Target, a PadR N-terminal domain-containing transcription regulator from Actinomycetes: MDSSAARLLRGFLEPCLLSLLAEHADYGLSLAQRLTAAGLDEVPGGTLYPALMRLEKRGLVAVSWRPSVSGPARKYYELTKAGRTELAARRSEWRTFSTAVGDIIEGRKVRTEAPS

Starting minibinder, 70 residues: HISEAELRRRARRERYLFRKHQHYHNLASPLYDRELRDGPEAPTAEDDARAIAEYAGIAFYYLVEYENLP

Computed backbone of the complex, before any changes:
């Protein structure tokens, strides 16, 4: 069931969550739905909630219980200042990494260090 | 058409789901605190990671059920 893409996503789930929360504060089920809508495999709750808890423990997101139109309050996550800084760093790292890997996989010219 | 008995049953379910969510969240939380303090090479790290995934998964089930109450 787990594919190579699912394994790679596991390493990047937290930056994905930070990026979704940079758009607006949100709650866990909605975040899961947004990941699916982006074309990613369904993320189990046993994977999603640990990631959200880890982000909170690291001070990268803050939790608040917000009223719903009907029914009980929902647990919302909101990006902190530290979370915005972390997201910027992870975006920069991702851009460098993904460009290099993409160039290799697509057979584009691979730049080397200065001539030896 | 909603009886008082039905309203009390709904209130009990709401409290039950929230208490279950909180219980499993609170089982996972100190394991995360230890993970952050001690790092991945601690002797408990593998067992803690497994327990965190289990408890946090259960906590999320109850959270979703709670949040989807009418």
């Amino acid at each position: 069931m787990d594919s190579s893409a699912a394994r790679l996503l596991r390493g990047f789930l937290e930056p994905c969550l930070l990026s979704l929360l940079a758009e607006h504060a949100d709650y866990g089920l909605s975040l899961a739905q947004r990941l699916t809508a982006a074309g990613l495999d369904e993320v189990p709750g046993g994977t999603l909630y640990p990631a959200l808890m880890r982000l909170e423990k690291r001070g990268l997101v803050a939790v608040s219980w917000r009223p719903s139109v009907s029914g009980p309050a929902r647990k919302y996550y909101e990006l902190t200042k530290a979370g915005r800084t972390e997201l910027a760093a992870r975006r920069s790292e991702w851009r460098t990494f993904s460009t290099a890997v993409g160039d290799i996989i697509e057979g584009r010219k691979v730049r080397t260090e200065a001539p030896s | 058409h909603i009886s008082e008995a039905e309203l009390r049953r709904r209130a009990r379910r709401e409290r039950y789901l929230f208490r279950k969510h909180q219980h499993y969240h609170n089982l996972a939380s100190p394991l995360y605190d230890r993970e952050l303090r001690d790092g991945p090479e601690a002797p408990t790290a593998e067992d803690d990671a497994r327990a965190i995934a289990e408890y946090a998964g259960i906590a999320f089930y109850y959270l979703v059920e709670y949040e989807n109450l009418p």

The target site has a helical part, including Y49, P50, M53, R54 and K57, and a strand-and-loop part, including W65, P72, R74 and K75. The binder covers both with two helices. Every change in binding described here is a computed estimate, and the structures are likewise modelled rather than measured.

Each trial edits the template, the best binder so far, and is compared with it.

## Trial 1: Y32I/A56G

What happens when Y32I/A56G shrinks one side chain on each binder helix?

Prediction: Computed binding drops sharply. In the template, Y32 lies against target P50, M53, R54 and K57 and hydrogen-bonds to the P50 backbone, while binder A56 meets target Y49 and P50. The variant cannot be placed reliably, so its contacts are unknown, and neither edit can be blamed alone.

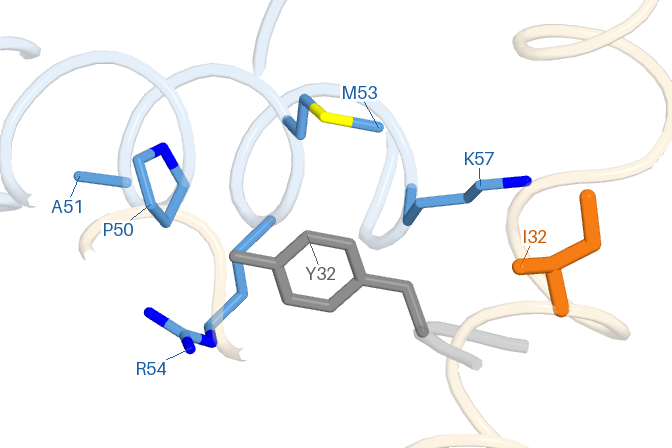
Y32I overlaid on the template's pose near target P50, M53, R54 and K57, with the old side chain gray, the new one orange and target residues blue. Dashes in these pictures mark polar contacts in a single prediction; the text follows the consensus of the predictions, so the two can differ.

## Trial 2: Y66S

How does Y66S, on binder helix 2, fare?

Prediction: Computed binding goes down. The tyrosine rests on target W65 and P72, whereas serine only grazes P72 and A73. Binder E67 also loses its hydrogen bond to the target K75 backbone. New contacts, from binder E67 to target Y27 and L29 and from binder E14 to target P72, apparently do not compensate.

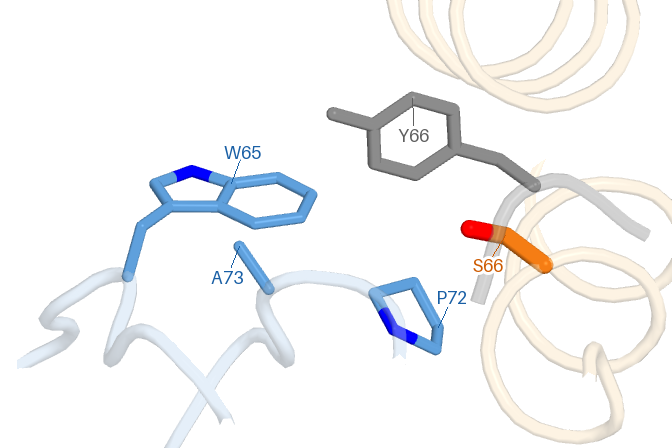
Y66S beside target W65, P72 and A73.

## Trial 3: Y32S/A56Y

What if Y32S/A56Y removes a ring from helix 1 and adds one to helix 2?

Prediction: Computed binding falls steeply, and no dependable pose emerges. Serine probably cannot cover the target surface from P50 to K57, and tyrosine may crowd target Y49 and P50, but the two effects are not separated.

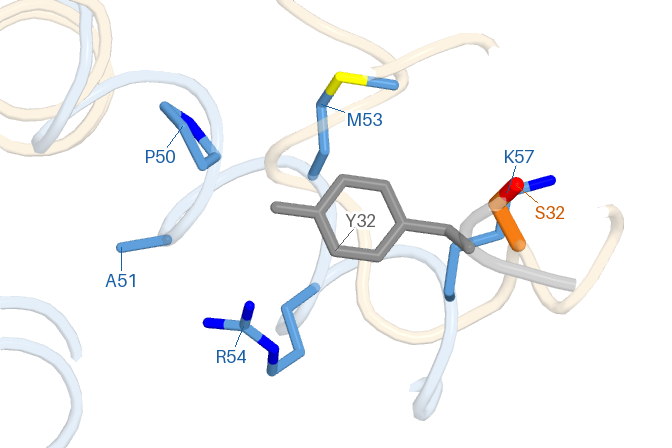
Y32S overlaid on the template's pose near target P50, M53, R54 and K57.

## Trial 4: F18M/A53D

What does F18M/A53D do, with a flexible side chain on helix 1 and an acid on helix 2?

Prediction: The pair lowers computed binding. Methionine keeps the phenylalanine's contact with target W65. Binder A53 only skims target G46 and P50, while the aspartate forms a salt bridge with target R10. Losing aromatic packing or stripping water from the acid could outweigh that bridge.

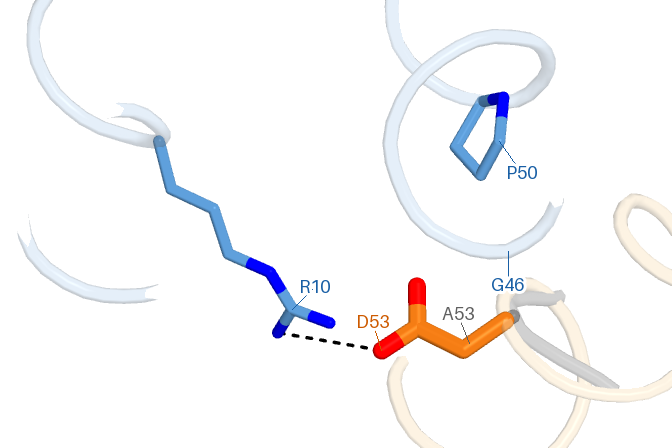
A53D with target R10, G46 and P50.

## Trial 5: L69A

Does L69A, in the binder's tail loop, make a difference?

Prediction: Computed binding stays about level. Alanine still meets target P72, as leucine does, and binder E14 and I52 gain contacts with target P72 and P50, respectively. The longer side chain seems dispensable here, but the template is unchanged.

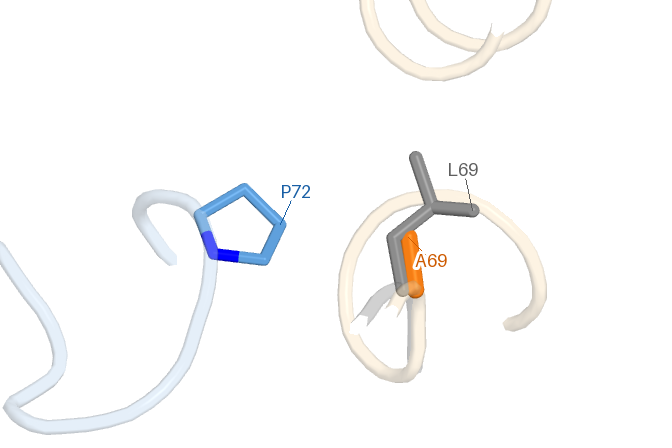
L69A next to target P72.

## Trial 6: A56G

What follows from A56G alone, which takes a methyl group off helix 2?

Prediction: Computed binding goes up, and A56G enters the template. Alanine presses on target Y49 and P50, whereas glycine only brushes these and target G45 and G46. Binder I52 now reaches target P50. Glycine usually destabilizes a helix, but here it may let the helix settle more comfortably against the target.

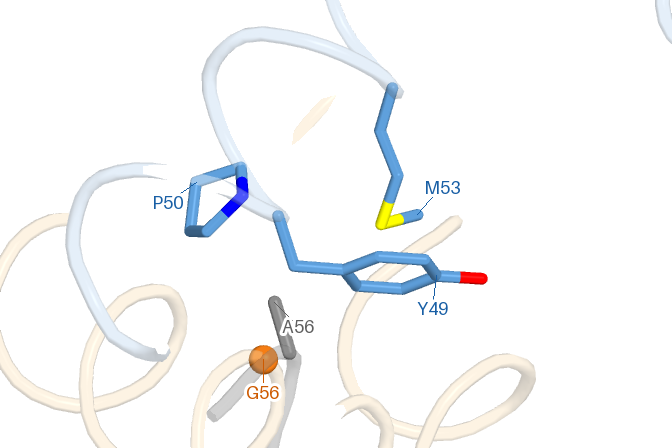
A56G facing target Y49, P50 and M53.

## Trial 7: E35D

How does the template respond to E35D, a shorter acid on helix 1?

Prediction: There is a large fall in computed binding. The glutamate forms a salt bridge with target R54. Aspartate has the same charge but may lack the reach, although the variant's pose is too uncertain to confirm this.

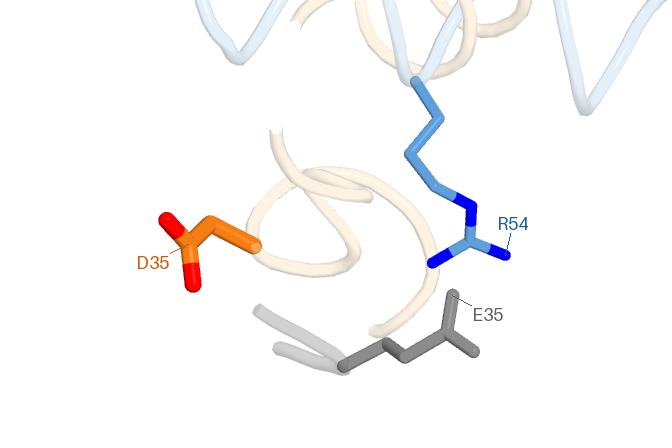
E35D overlaid on the template's pose beside target R54.

## Trial 8: A53S

What comes of adding a hydroxyl to helix 2 with A53S?

Prediction: Computed binding goes far down. The alanine makes only glancing contact with target G46 and P50, and the serine variant has no trustworthy placement. An unpaired hydroxyl might be costly there, but such light contacts do not explain so large a loss.

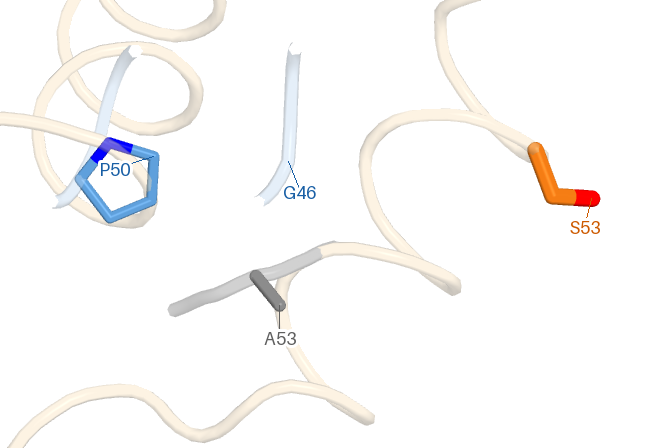
A53S overlaid on the template's pose near target G46 and P50.

## Trial 9: H21F/H25Y

What if H21F/H25Y gives two helix 1 histidines larger rings?

Prediction: Computed binding declines. Binder residue 21 keeps target Y49 and adds W65, while binder Y66 loses that same tryptophan. Binder residue 25 still touches target Y49 and M53, but its hydrogen bond to Y49 is gone. That bond may be worth more than added bulk, though neither edit is tested alone.

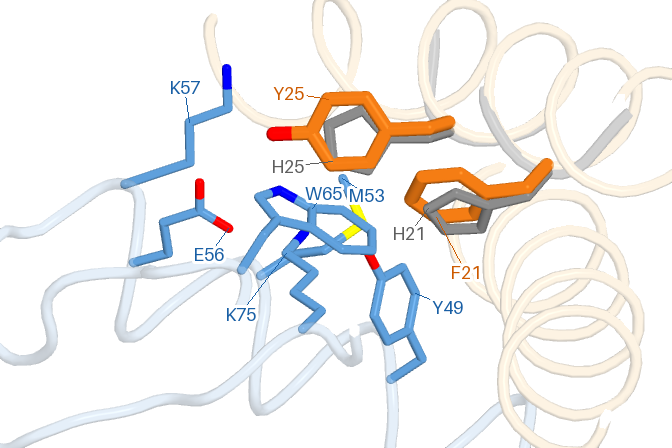
H21F/H25Y among target Y49, M53, K57, W65 and K75.

## Trial 10: Y32V

How does a small, branched side chain on helix 1 fare in Y32V?

Prediction: It sends computed binding sharply down, leaving no reliable pose. Valine cannot supply tyrosine's hydrogen bond to the target P50 backbone, and it may be too short to span target P50, M53, R54 and K57.

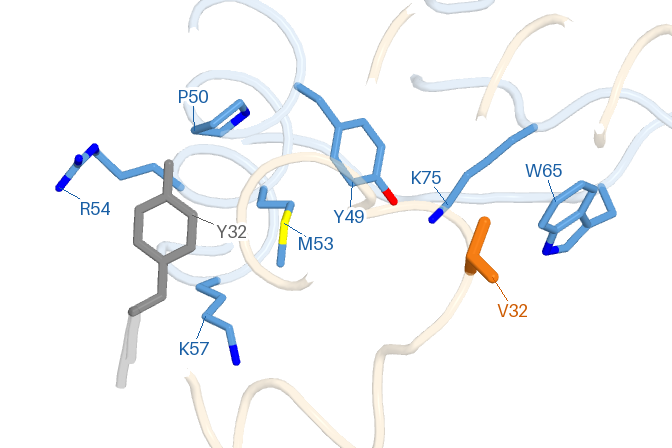
Y32V overlaid on the template's pose near target P50, M53, R54 and K57.

## Trial 11: E14R

What is the effect of E14R, a charge reversal on helix 1?

Prediction: Computed binding hardly moves. Arginine lies against target P72, which glutamate only grazes, while binder L36 loses contact with target K57. The gain and loss may offset each other, and the template keeps E14.

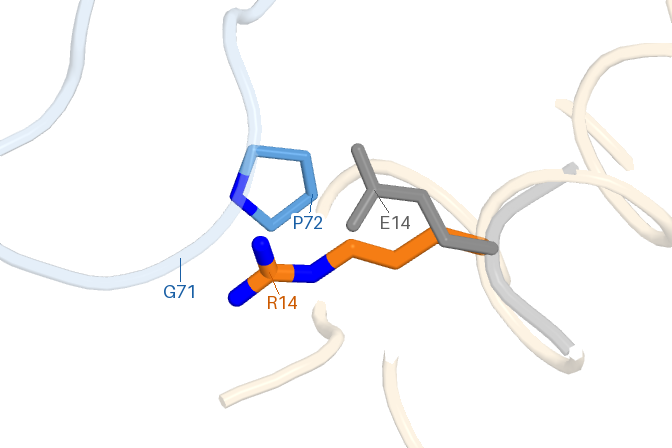
E14R beside target G71 and P72.

## Trial 12: F60L

What happens when F60L trades a helix 2 ring for an aliphatic side chain?

Prediction: Computed binding goes down. Phenylalanine touches target G28, G45, L48 and Y49, and leucine keeps all but G28. The broad, flat ring probably fills this glycine-lined surface more completely.

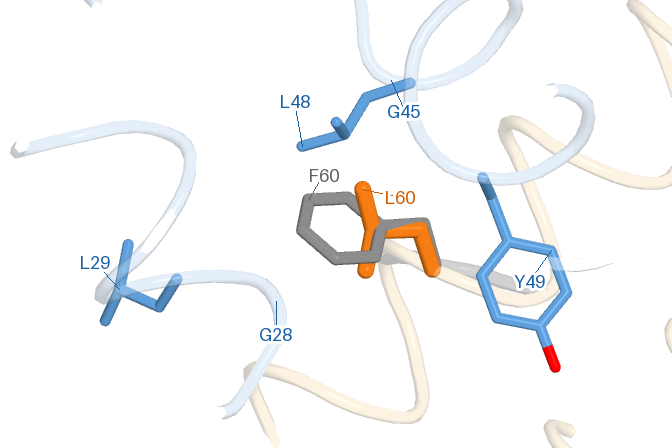
F60L among target G28, L29, G45, L48 and Y49.

## Trial 13: Y32I/L69A

What does Y32I/L69A, in helix 1 and the tail, do to a template carrying A56G?

Prediction: Computed binding rises, and both edits join the template. Isoleucine gives up tyrosine's hydrogen bond but still covers target P50, M53, R54 and K57. Alanine only skims target S70, G71 and P72, where leucine rests on P72. Binder E14, L36 and L63 gain contacts with target P72, R58 and Y49, respectively.

This variant differs from the much poorer one in trial 1 only by L69A, which is neutral in trial 5. The edits therefore seem to depend on one another, perhaps because a smaller tail residue lets the binder reseat itself.

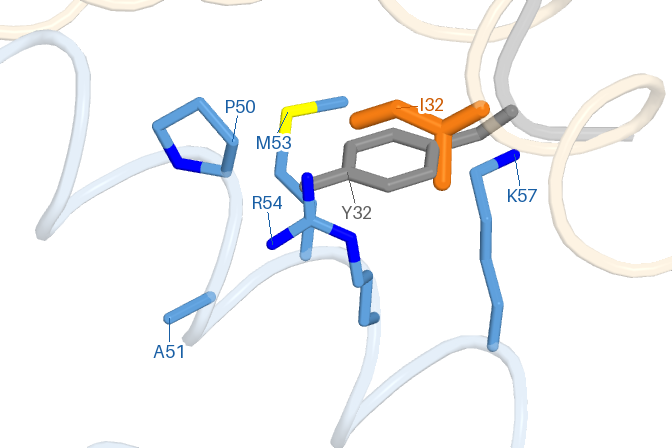
Y32I with target P50, M53, R54 and K57.

## Trial 14: G57L

Does adding bulk to helix 2 with G57L change anything?

Prediction: Computed binding is essentially unchanged, so the template keeps G57. Glycine lightly touches target G45 and G46; leucine sits against G45, and binder A69 makes fuller contact with target P72. There appears to be room for bulk here, but little reward.

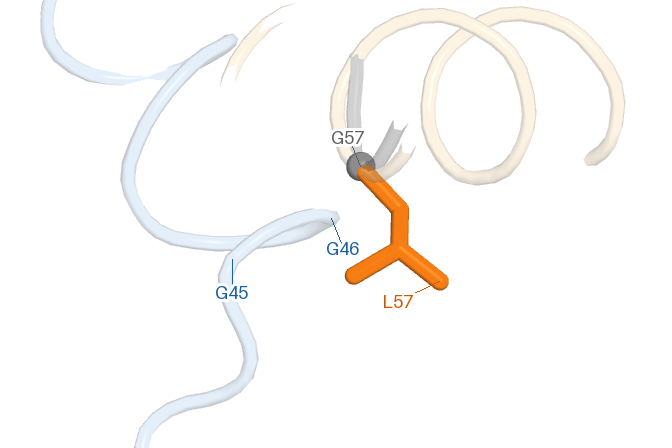
G57L near target G45 and G46.

## Trial 15: E14R/A53D

How does E14R/A53D, a charge change on each helix, turn out?

Prediction: Computed binding holds steady, and neither edit is kept. Arginine meets target P72 just as glutamate does. Aspartate touches target G46 more fully than alanine, without the bridge to target R10 seen in trial 4. Its tolerance here argues against a simple ban on polar groups at binder position 53.

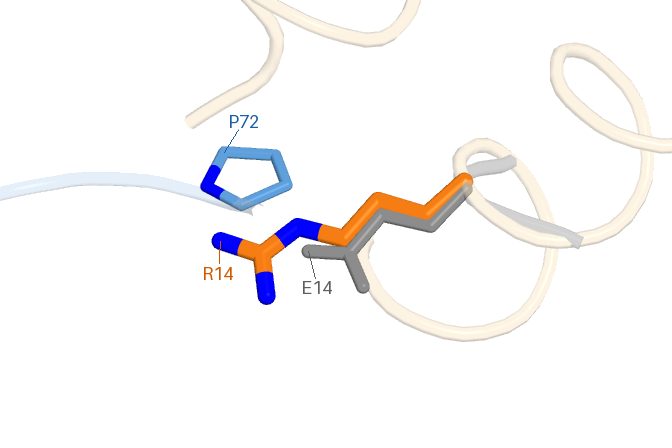
E14R next to target P72.

## Trial 16: F18M/I32L

What results from F18M/I32L, two hydrophobic swaps on helix 1?

Prediction: The pair leaves computed binding about the same, and the template stands. Methionine retains target W65, and leucine covers the same four target residues as isoleucine, although binder L63 loses target Y49. Similar nonpolar coverage probably accounts for the similar result.

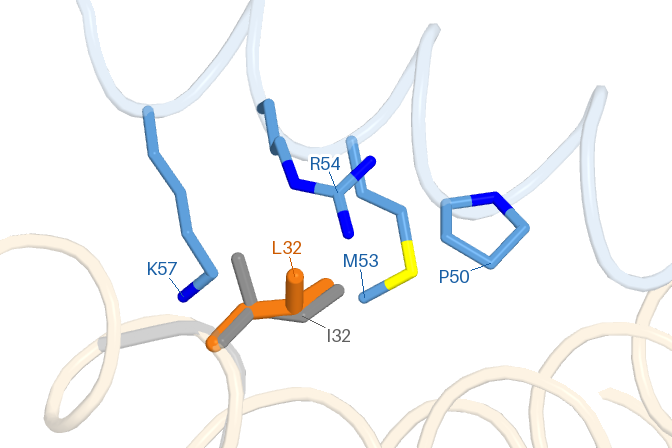
I32L with target P50, M53, R54 and K57.

## What the target favors

The best design carries Y32I/A56G/L69A, and its computed binding is far above that of the start.

Final sequence: HISEAELRRRARRERYLFRKHQHYHNLASPLIDRELRDGPEAPTAEDDARAIAEYGGIAFYYLVEYENAP

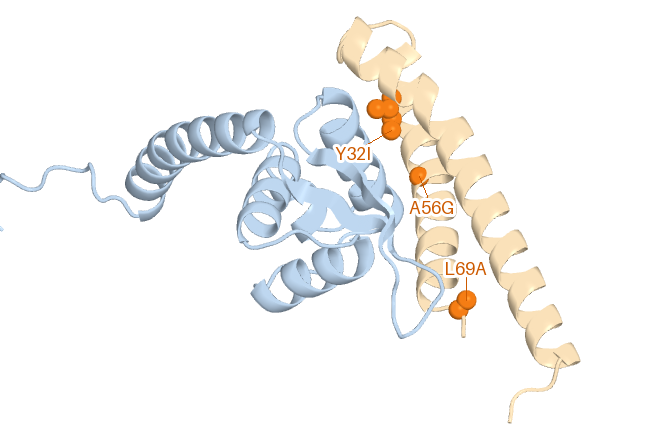
The final complex, with the target pale blue, the binder pale orange and the side chains that differ from the start as orange spheres.

On the target's helical part, the predictions favor a medium hydrophobic side chain at binder position 32, isoleucine or probably leucine, in combination with glycine at 56 and alanine at 69. Binder D33 and E35 flank this patch with salt bridges to target K57 and R54. Around target Y49, the favored binder keeps the F60 ring and the H21 and H25 pair, with H25 supplying a hydrogen bond.

On the strands and loop, the predictions favor binder Y66 over target W65 and P72. The best design also places nonpolar F18 and L63 on target W65, and its E67 hydrogen-bonds to the target K75 backbone. Binder positions 14 and 57 tolerate the replacements tried.

The predictions disfavor shortening binder E35, shrinking F60 or Y66, and placing valine at 32 or serine at 53. They also disfavor the pairs Y32S/A56Y and H21F/H25Y, and Y32I/A56G unless L69A accompanies it.